Nanobody variants against YxiS

The target is YxiS from Bacillales.

Target sequence: MDGKEREQQIVSNYQNDEKMMILIYAQWCINHGLDPKAIYMEAYPNQESNNALEEAIELTVPKEESDVISSDMLMNVLQLFGNNDLAFIVQREIEKMEKQEPRK

Starting nanobody sequence: EVQLVESGGGLVQPGRSLTLSCAASGFSISYFVMGWYRQAPGKQRELVAAIGFLSTDYADSVKGRFTISRDNAKNSIYLQMNSLRPEDTALYYCAAKAFVRRSSPDYWGQGTQVTVSS

Predicted starting complex, target first:
């Protein structure tokens, strides 16, 4: 594989990771009883529809069938992909859960 | 219709290299952990290599010799197998698992035979 083909492969893998990132986000929401569409729309209120988000939601599973998706993993992933507006809303939800949890 | 189609298997001499390909259709591999599994006669199917989110994983027996890669534009994954040994002889399967699912793969290919023999 020459250098140009290698660069094209790296770019393709990054684009694949973006779709996987959206699936991780959606499943994290399901696992915490949150609506992934509602939170996404709060972060990006001017977007009409997101085909990748709709595809990802259809691929989510009930929490009982899900792999563990930690909030730290999700935050790192969102920041890596530059989804800072979504990361802000997700962080707000994490903080709500942590405040409730420590008081118990 | 979901399909995973492996190719590139064959008979090779020990120490040589071989590249396996797996083309997916009917779904986007972008949402999936993709993997290569193998099954030798009389043995259970074992994971050889997996490529998921920002990570790859390899069986100890193939580390440093095999490399998994992914090409989303072609909806395909590959397994580069170097320094092949007779113990690598097996039927090699492509498999796909939704990243978030804890259980076994959702989709399997039919397999491609790799035989390493003098």
């Amino acid at each position: 594989m020459d250098g140009k083909e290698r660069e094209q492969q790296i770019v393709s893998n990054y684009q694949n990771d973006e779709k996987m990132m959206i699936l991780i986000y959606a499943q994290w929401c399901i696992n915490h009883g949150l609506d992934p569409k509602a939170i996404y729309m709060e972060a990006y209120p001017n977007q009409e529809s997101n085909n990748a988000l709709e595809e990802a939601i259809e691929l989510t599973v009930p929490k009982e069938e899900s792999d563990v998706i930690s909030s730290d993993m999700l935050m790192n992933v969102l920041q890596l992909f530059g989804n800072n507006d979504l990361a802000f809303i997700v962080q707000r939800e994490i903080e709500k859960m942590e405040k409730q949890e420590p008081r118990k | 219709e979901v399909q995973l189609v492996e190719s590139g298997g064959g008979l090779v001499q020990p120490g040589r290299s071989l590249t396996l390909s797996c083309a997916a259709s009917g779904f986007s591999i972008s949402y999936f952990v993709m993997g290569w599994y193998r099954q030798a006669p009389g043995k259970q199917r074992e994971l050889v290599a997996a490529i998921g989110f920002l990570s790859t994983d390899y069986a100890d027996s193939v580390k440093g010799r095999f490399t998994i890669s992914r090409d989303n534009a072609k909806n395909s994954i590959y397994l580069q197998m170097n320094s092949l040994r007779p113990e690598d002889t097996a039927l090699y399967y492509c498999a796909a698992k939704a990243f978030v699912r804890r259980s076994s793969p959702d989709y399997w290919g039919q397999g491609t035979q790799v035989t390493v023999s003098s």

All structures and changes in binding described here are computed predictions, not measurements.

Round 1. As a variant of the starting design, which is the first baseline, the nanobody with Y31S, F99W and V100S is predicted to be a far weaker binder. In the baseline, Y31 of CDR1 lies against target K19, L23, E55, A56 and L59 and hydrogen bonds to E55 and the A52 backbone. In CDR3, F99 contacts target M20, I24 and M73, while V100 meets target L23 and Q27. The variant cannot be placed reliably on the target. The serines plausibly give up packing and tryptophan may crowd its site, but the effects cannot be separated. The edits are dropped.

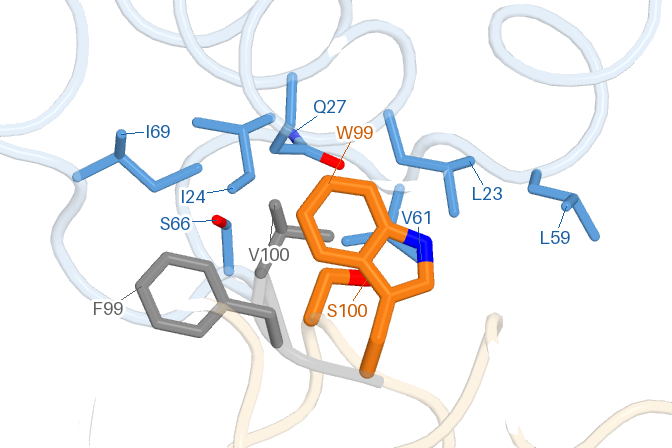
V100S and F99W beside target L23, I24, Q27 and I69, with old side chains in gray, new ones in orange and target residues in blue. Each close-up shows one of several predicted models, with close polar atoms joined by dashes; only those that persist from model to model count as bonds in the text.

Round 2. Following F99L, the modelled complex is more stable. Leucine keeps the contacts with target M20 and I24 and exchanges M73 for L23, while binder S30 stops resting on target K19. A smaller, more flexible aliphatic side chain may fit this nonpolar patch better than a rigid ring. F99L enters the baseline.

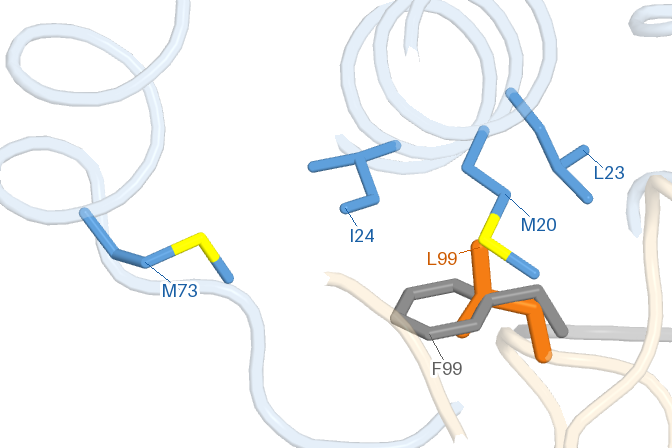
F99L with target M20, L23, I24 and M73.

Round 3. It would seem that V100I leaves predicted affinity lower. Like valine, isoleucine contacts target L23 and Q27 and forms a main-chain hydrogen bond with target D67, and it also reaches target V61 and I69. The contacts do not explain the loss, but they show that touching more of the target need not help. V100 stays.

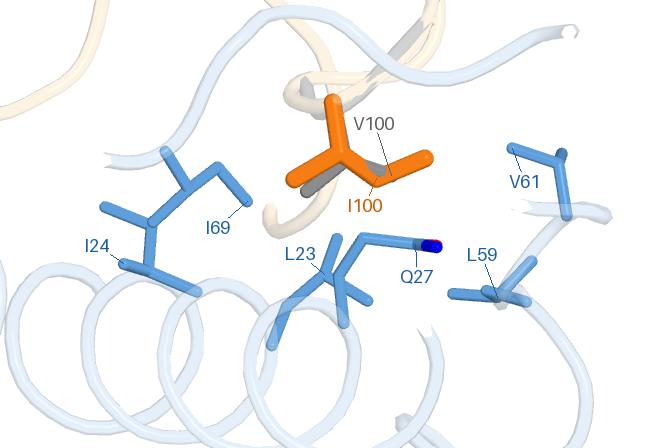
V100I with target L23, Q27, V61 and I69.

Round 4. The variant with F53M, L54K and V100L shows much poorer computed binding. In the baseline, F53 of CDR2 sits among target D17, M20, M21, I24, V77 and F81, a largely hydrophobic pocket, and binder L54 only grazes target D17 and L80. No dependable binding arrangement emerges for the variant. Loss of the ring is a plausible cause, although the added charge at 54 and the altered branching at 100 may contribute. The baseline is unchanged.

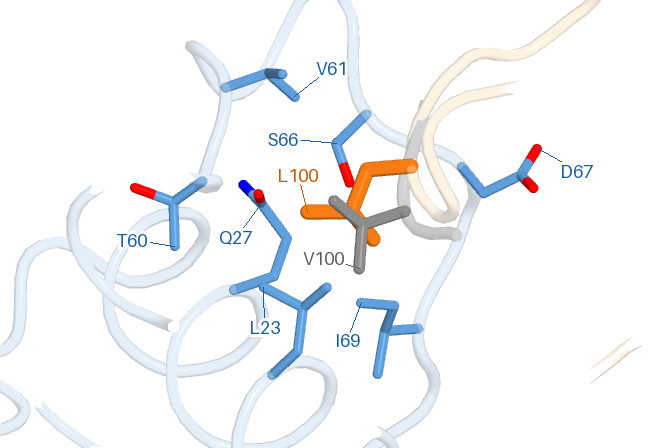
V100L, with the variant laid onto the earlier design's pose, near target L23, Q27, D67 and I69.

Round 5. In comparison to the baseline, the binder carrying A98L shows a predicted gain in affinity. Alanine at this CDR3 position makes no lasting contact, whereas leucine reaches target L59, which binder Y31 also touches. Covering more of that nonpolar side chain probably outweighs the loss of binder L99's contact with target L23 and of binder R102's hydrogen bond to the target S66 backbone. A98L is carried forward with F99L.

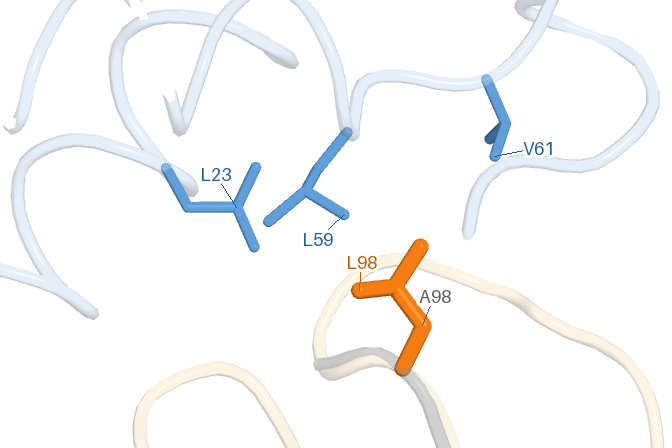
A98L with target L23, L59 and V61.

Round 6. With Y31R, F53Y and R102N, the nanobody is expected to be a far weaker binder than the baseline. Its position on the target is too uncertain to assign new contacts. Arginine replaces a ring lying on target K19, L23, E55 and L59, and tyrosine brings a hydroxyl to the hydrophobic pocket; either could be costly. Binder R102 in CDR3 hydrogen bonds to the backbone of target E64 and E65, so its replacement may also matter. None of the edits is kept.

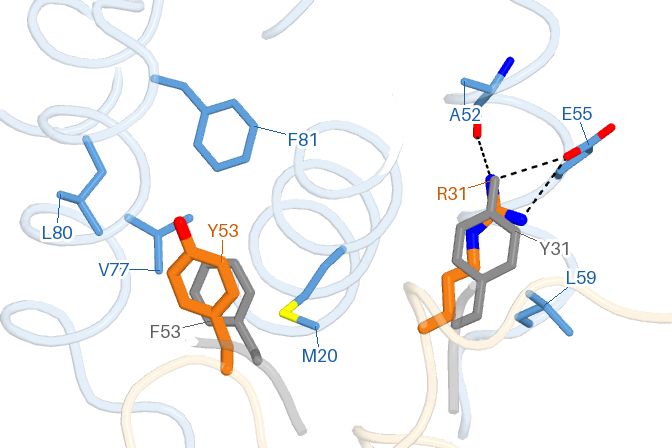
Y31R and F53Y with target M20, E55, L59, V77 and F81.

Round 7. Following F53L, the predicted complex is less stable. Leucine still meets target M20, V77 and F81 and picks up D17, but it loses M21 and I24. New contacts elsewhere, from binder S30 to target K19 and binder V100 to target S66 and I69, do not make up the difference. Hydrophobicity alone appears insufficient without the reach of the ring, and F53 is retained.

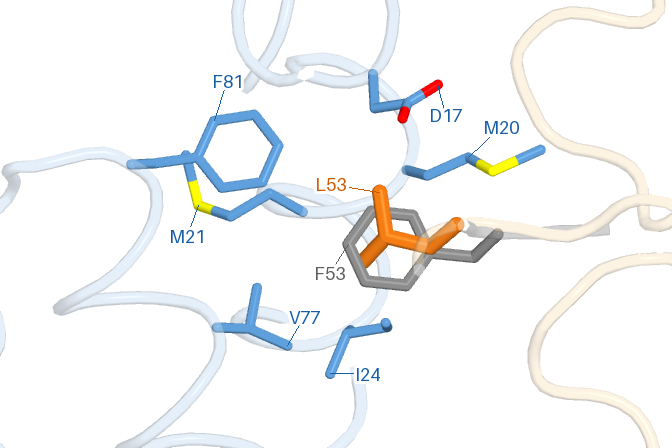
F53L with target D17, M20, M21, I24, V77 and F81.

Round 8. F53V would seem to leave computed affinity lower. Of the pocket that phenylalanine fills, valine touches only target M20, and binder framework residue N72 loses its hydrogen bond to target N16. Binder S30, L99 and V100 gain contacts with target K19, L23 and S66, respectively. As with leucine, the likely problem is an underfilled pocket, and the edit is dropped.

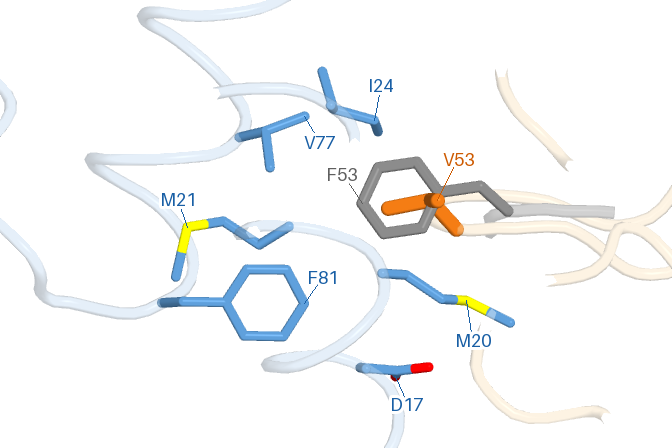
V53 and the F53 it replaces (F53V), with target M20, M21, I24, V77 and F81.

Round 9. The L54G variant shows poorer predicted binding. In the current baseline, L54 rests on target F81 beside the pocket, while glycine makes no persistent contact. Binder V100 gains a contact with target I69. Removing the side chain probably uncovers nonpolar surface and may also loosen CDR2. L54 stays.

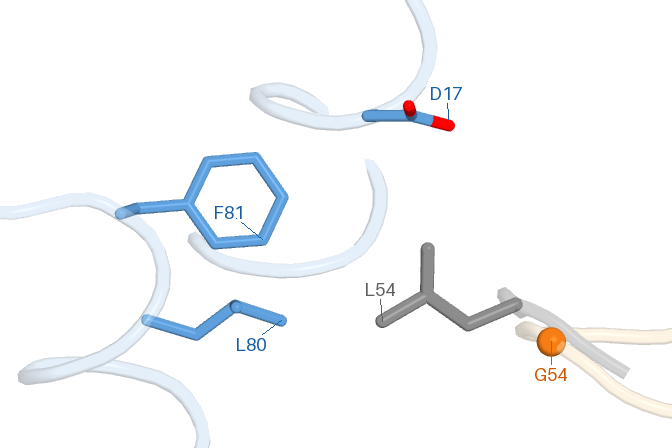
L54G with target D17, L80 and F81.

Round 10. Relative to the baseline, the binder carrying S30G, F53L and V100I shows a loss of modelled affinity. Position 30 only skims target N16, K19 and M20 with either residue. L53 gains target D17 but loses M21, I24 and V77, while I100 adds target I24, V61 and I69. Among other shifts, binder S28 gains a hydrogen bond to target K19 and binder N72 loses its bond to target N16. The result resembles that of F53L alone, though the other edits may share in it. All are discarded.

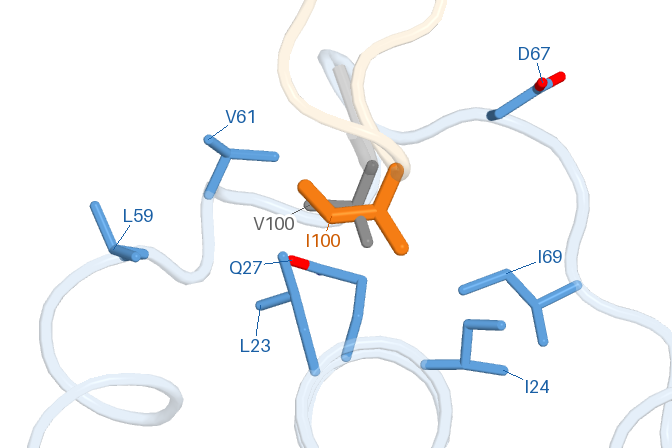
V100I with target L23, I24, Q27, V61, D67 and I69.

Round 11. As a variant of the present baseline, V100I alone is predicted to be about equally effective as a binder. Isoleucine preserves the main-chain bond to target D67 and extends its packing from target L23 and Q27 to I24, V61 and I69. The baseline differs from that of round 3 by A98L, so the effect of the extra carbon may depend on its neighbors. It brings no clear benefit, and valine remains.

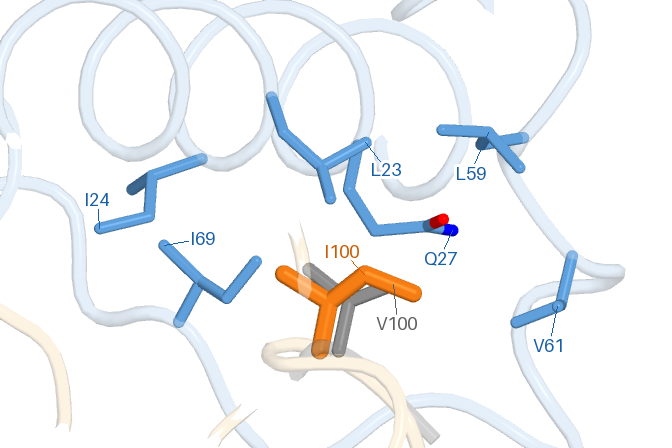
V100I among target L23, I24, Q27, L59, V61 and I69.

Round 12. Following I29V, F32Y and S104G, the computed complex is more stable. In CDR1, position 29 only brushes target M20 before and after, and Y32 adds a faint contact with target L59 to an equally faint one with M20. Position 104 in CDR3 has no sustained contact in either form. Binder V100, however, gains packing against target I24 and I69 and a backbone hydrogen bond to target S66. The edits may act indirectly on how the loops settle, and none can be credited alone. All join the baseline.

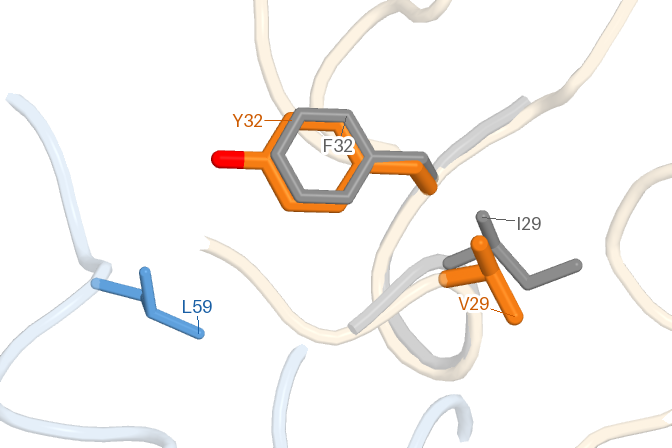
I29V and F32Y with target L59.

Round 13. It would seem that S30W leaves predicted affinity about where it was. Serine in CDR1 hydrogen bonds to target N16, whereas tryptophan lies against target N16 and K19, and binder N72 also loses its hydrogen bond to that asparagine. Added packing appears roughly to offset the lost polar bonds. The baseline keeps S30.

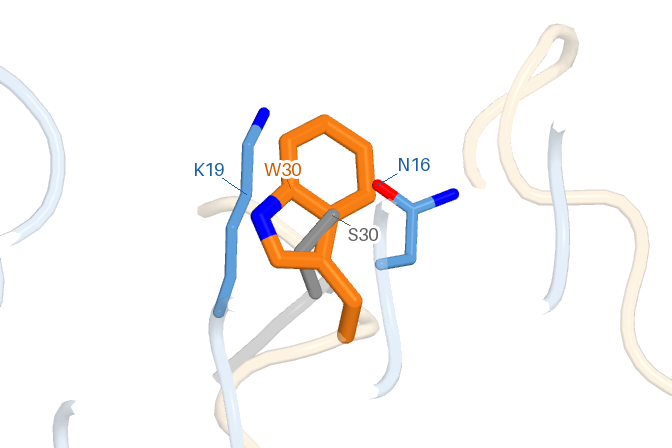
S30W with target N16 and K19.

Round 14. The V100I variant of the updated baseline shows essentially unchanged binding in the model. Valine now reaches target L23, I24, Q27 and I69, so isoleucine adds only V61, keeping the backbone bonds to target S66 and D67. Meanwhile binder S30 loses its bond to target N16, and binder R102 its packing against target E65. The site seems adequately filled by valine, which is retained.

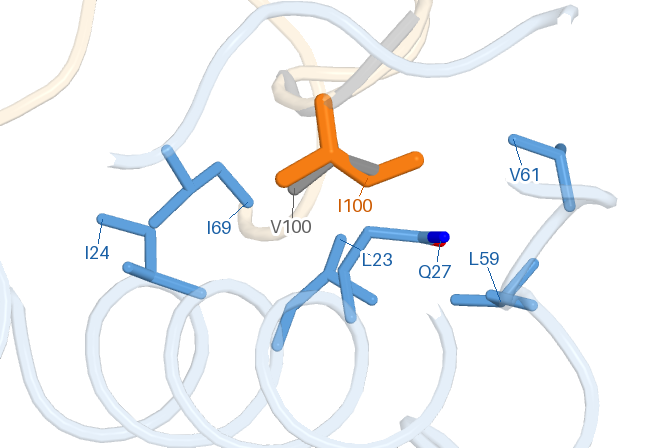
V100I beside target L23, I24, Q27, V61 and I69.

Round 15. In comparison to the baseline, the binder carrying L54I shows a predicted loss of affinity. Leucine here contacts target D17 and F81, but its isomer holds no steady contact. Binder S30 and L98 gain target K19 and L23, respectively, without compensating. Branching closer to the backbone probably keeps isoleucine from covering the pocket's edge, a contact that glycine also lacks. The edit is not kept.

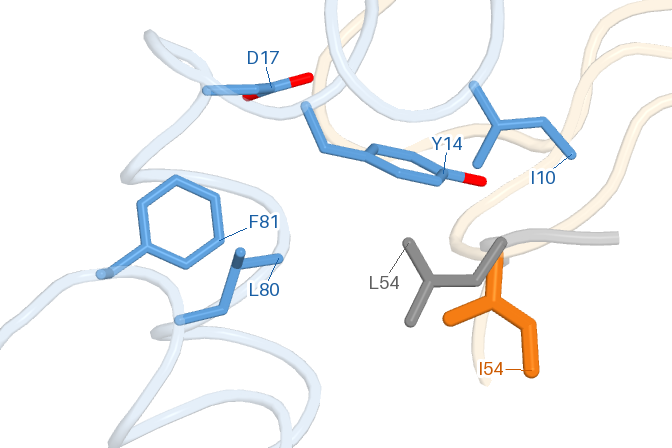
L54I with target Y14, D17, L80 and F81.

Round 16. With Y32L, F53E and L54H, the nanobody is predicted to be a far weaker binder than the baseline. The model finds no trustworthy placement for it. Glutamate would put a negative charge among target M20, M21, I24, V77 and F81 and close to acidic D17, which is likely to be costly. Histidine also replaces the leucine on target D17 and F81, and the lightly touching ring at 32 is lost, so no single edit can be blamed. The baseline stands.

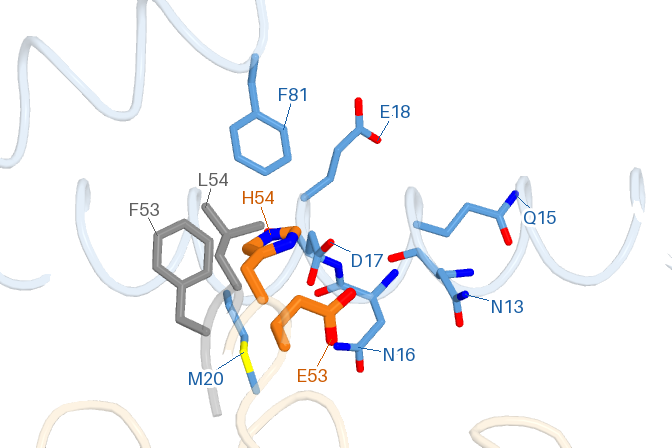
F53E and L54H, with the variant laid onto the earlier design's pose, near target N16, D17, M20 and F81.

Round 17. Following Y32L alone, the modelled complex is less stable. Leucine keeps the faint contact with target M20 but not that with L59. Binder L54 comes away from target D17 and F81, binder S30 moves its hydrogen bond from target N16 to D17 and leans on K19, and binder F27 meets target L59. These scattered shifts suggest that an aromatic ring at 32 helps to position the loops despite little direct contact. Y32 stays.

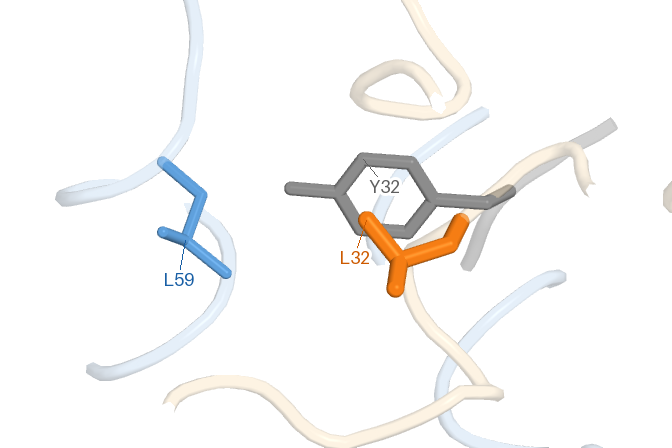
Y32L with target L59.

The best design is the baseline set in round 12, carrying I29V, F32Y, A98L, F99L and S104G. It is predicted to bind far better than the starting design, and its interface is modelled with confidence.

Final nanobody sequence: EVQLVESGGGLVQPGRSLTLSCAASGFSVSYYVMGWYRQAPGKQRELVAAIGFLSTDYADSVKGRFTISRDNAKNSIYLQMNSLRPEDTALYYCAAKLLVRRSGPDYWGQGTQVTVSS

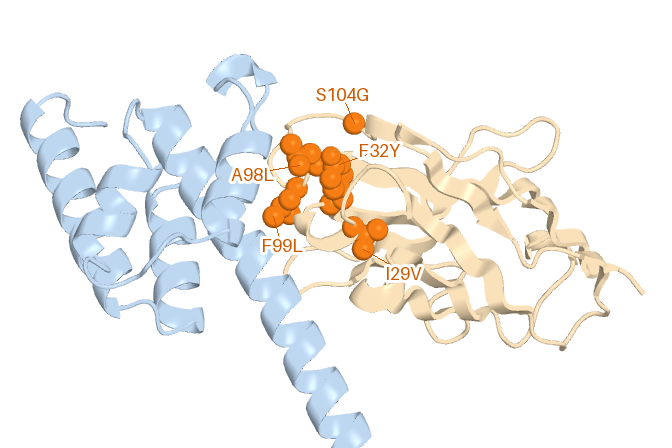
The whole final complex, with the target in pale blue, the binder in pale orange and the side chains that differ from the start as orange spheres.

The predictions favor a binder that covers the nonpolar helical surface of YxiS with closely fitting side chains. In CDR2, that means phenylalanine at 53 for the pocket of target M20, M21, I24, V77 and F81, and leucine at 54 for target D17 and F81. In CDR3, they favor aliphatic residues: leucine at 98 on target L59, leucine at 99 on target M20 and I24, and valine at 100 against target L23, I24, Q27 and I69. In CDR1, Y31 combines packing on target K19, L23 and L59 with a hydrogen bond to E55, and tyrosine is preferred to leucine at 32.

Polar contacts border this core. Binder S30 and N72 bond to target N16, binder R101 forms a salt bridge with target E65, and binder V100 and R102 pair backbone to backbone with target D67 and E65. No round isolates the contributions of binder Y31, N72, R101 or R102, and position 30 tolerates tryptophan.

The predictions disfavor smaller aliphatic residues at 53 and glycine or isoleucine at 54, and the largest losses come from combined edits that replace binder Y31 or F53. Extra bulk is no benefit in itself: leucine is favored over phenylalanine at 99, and isoleucine at 100 touches more of the target without improving predicted binding.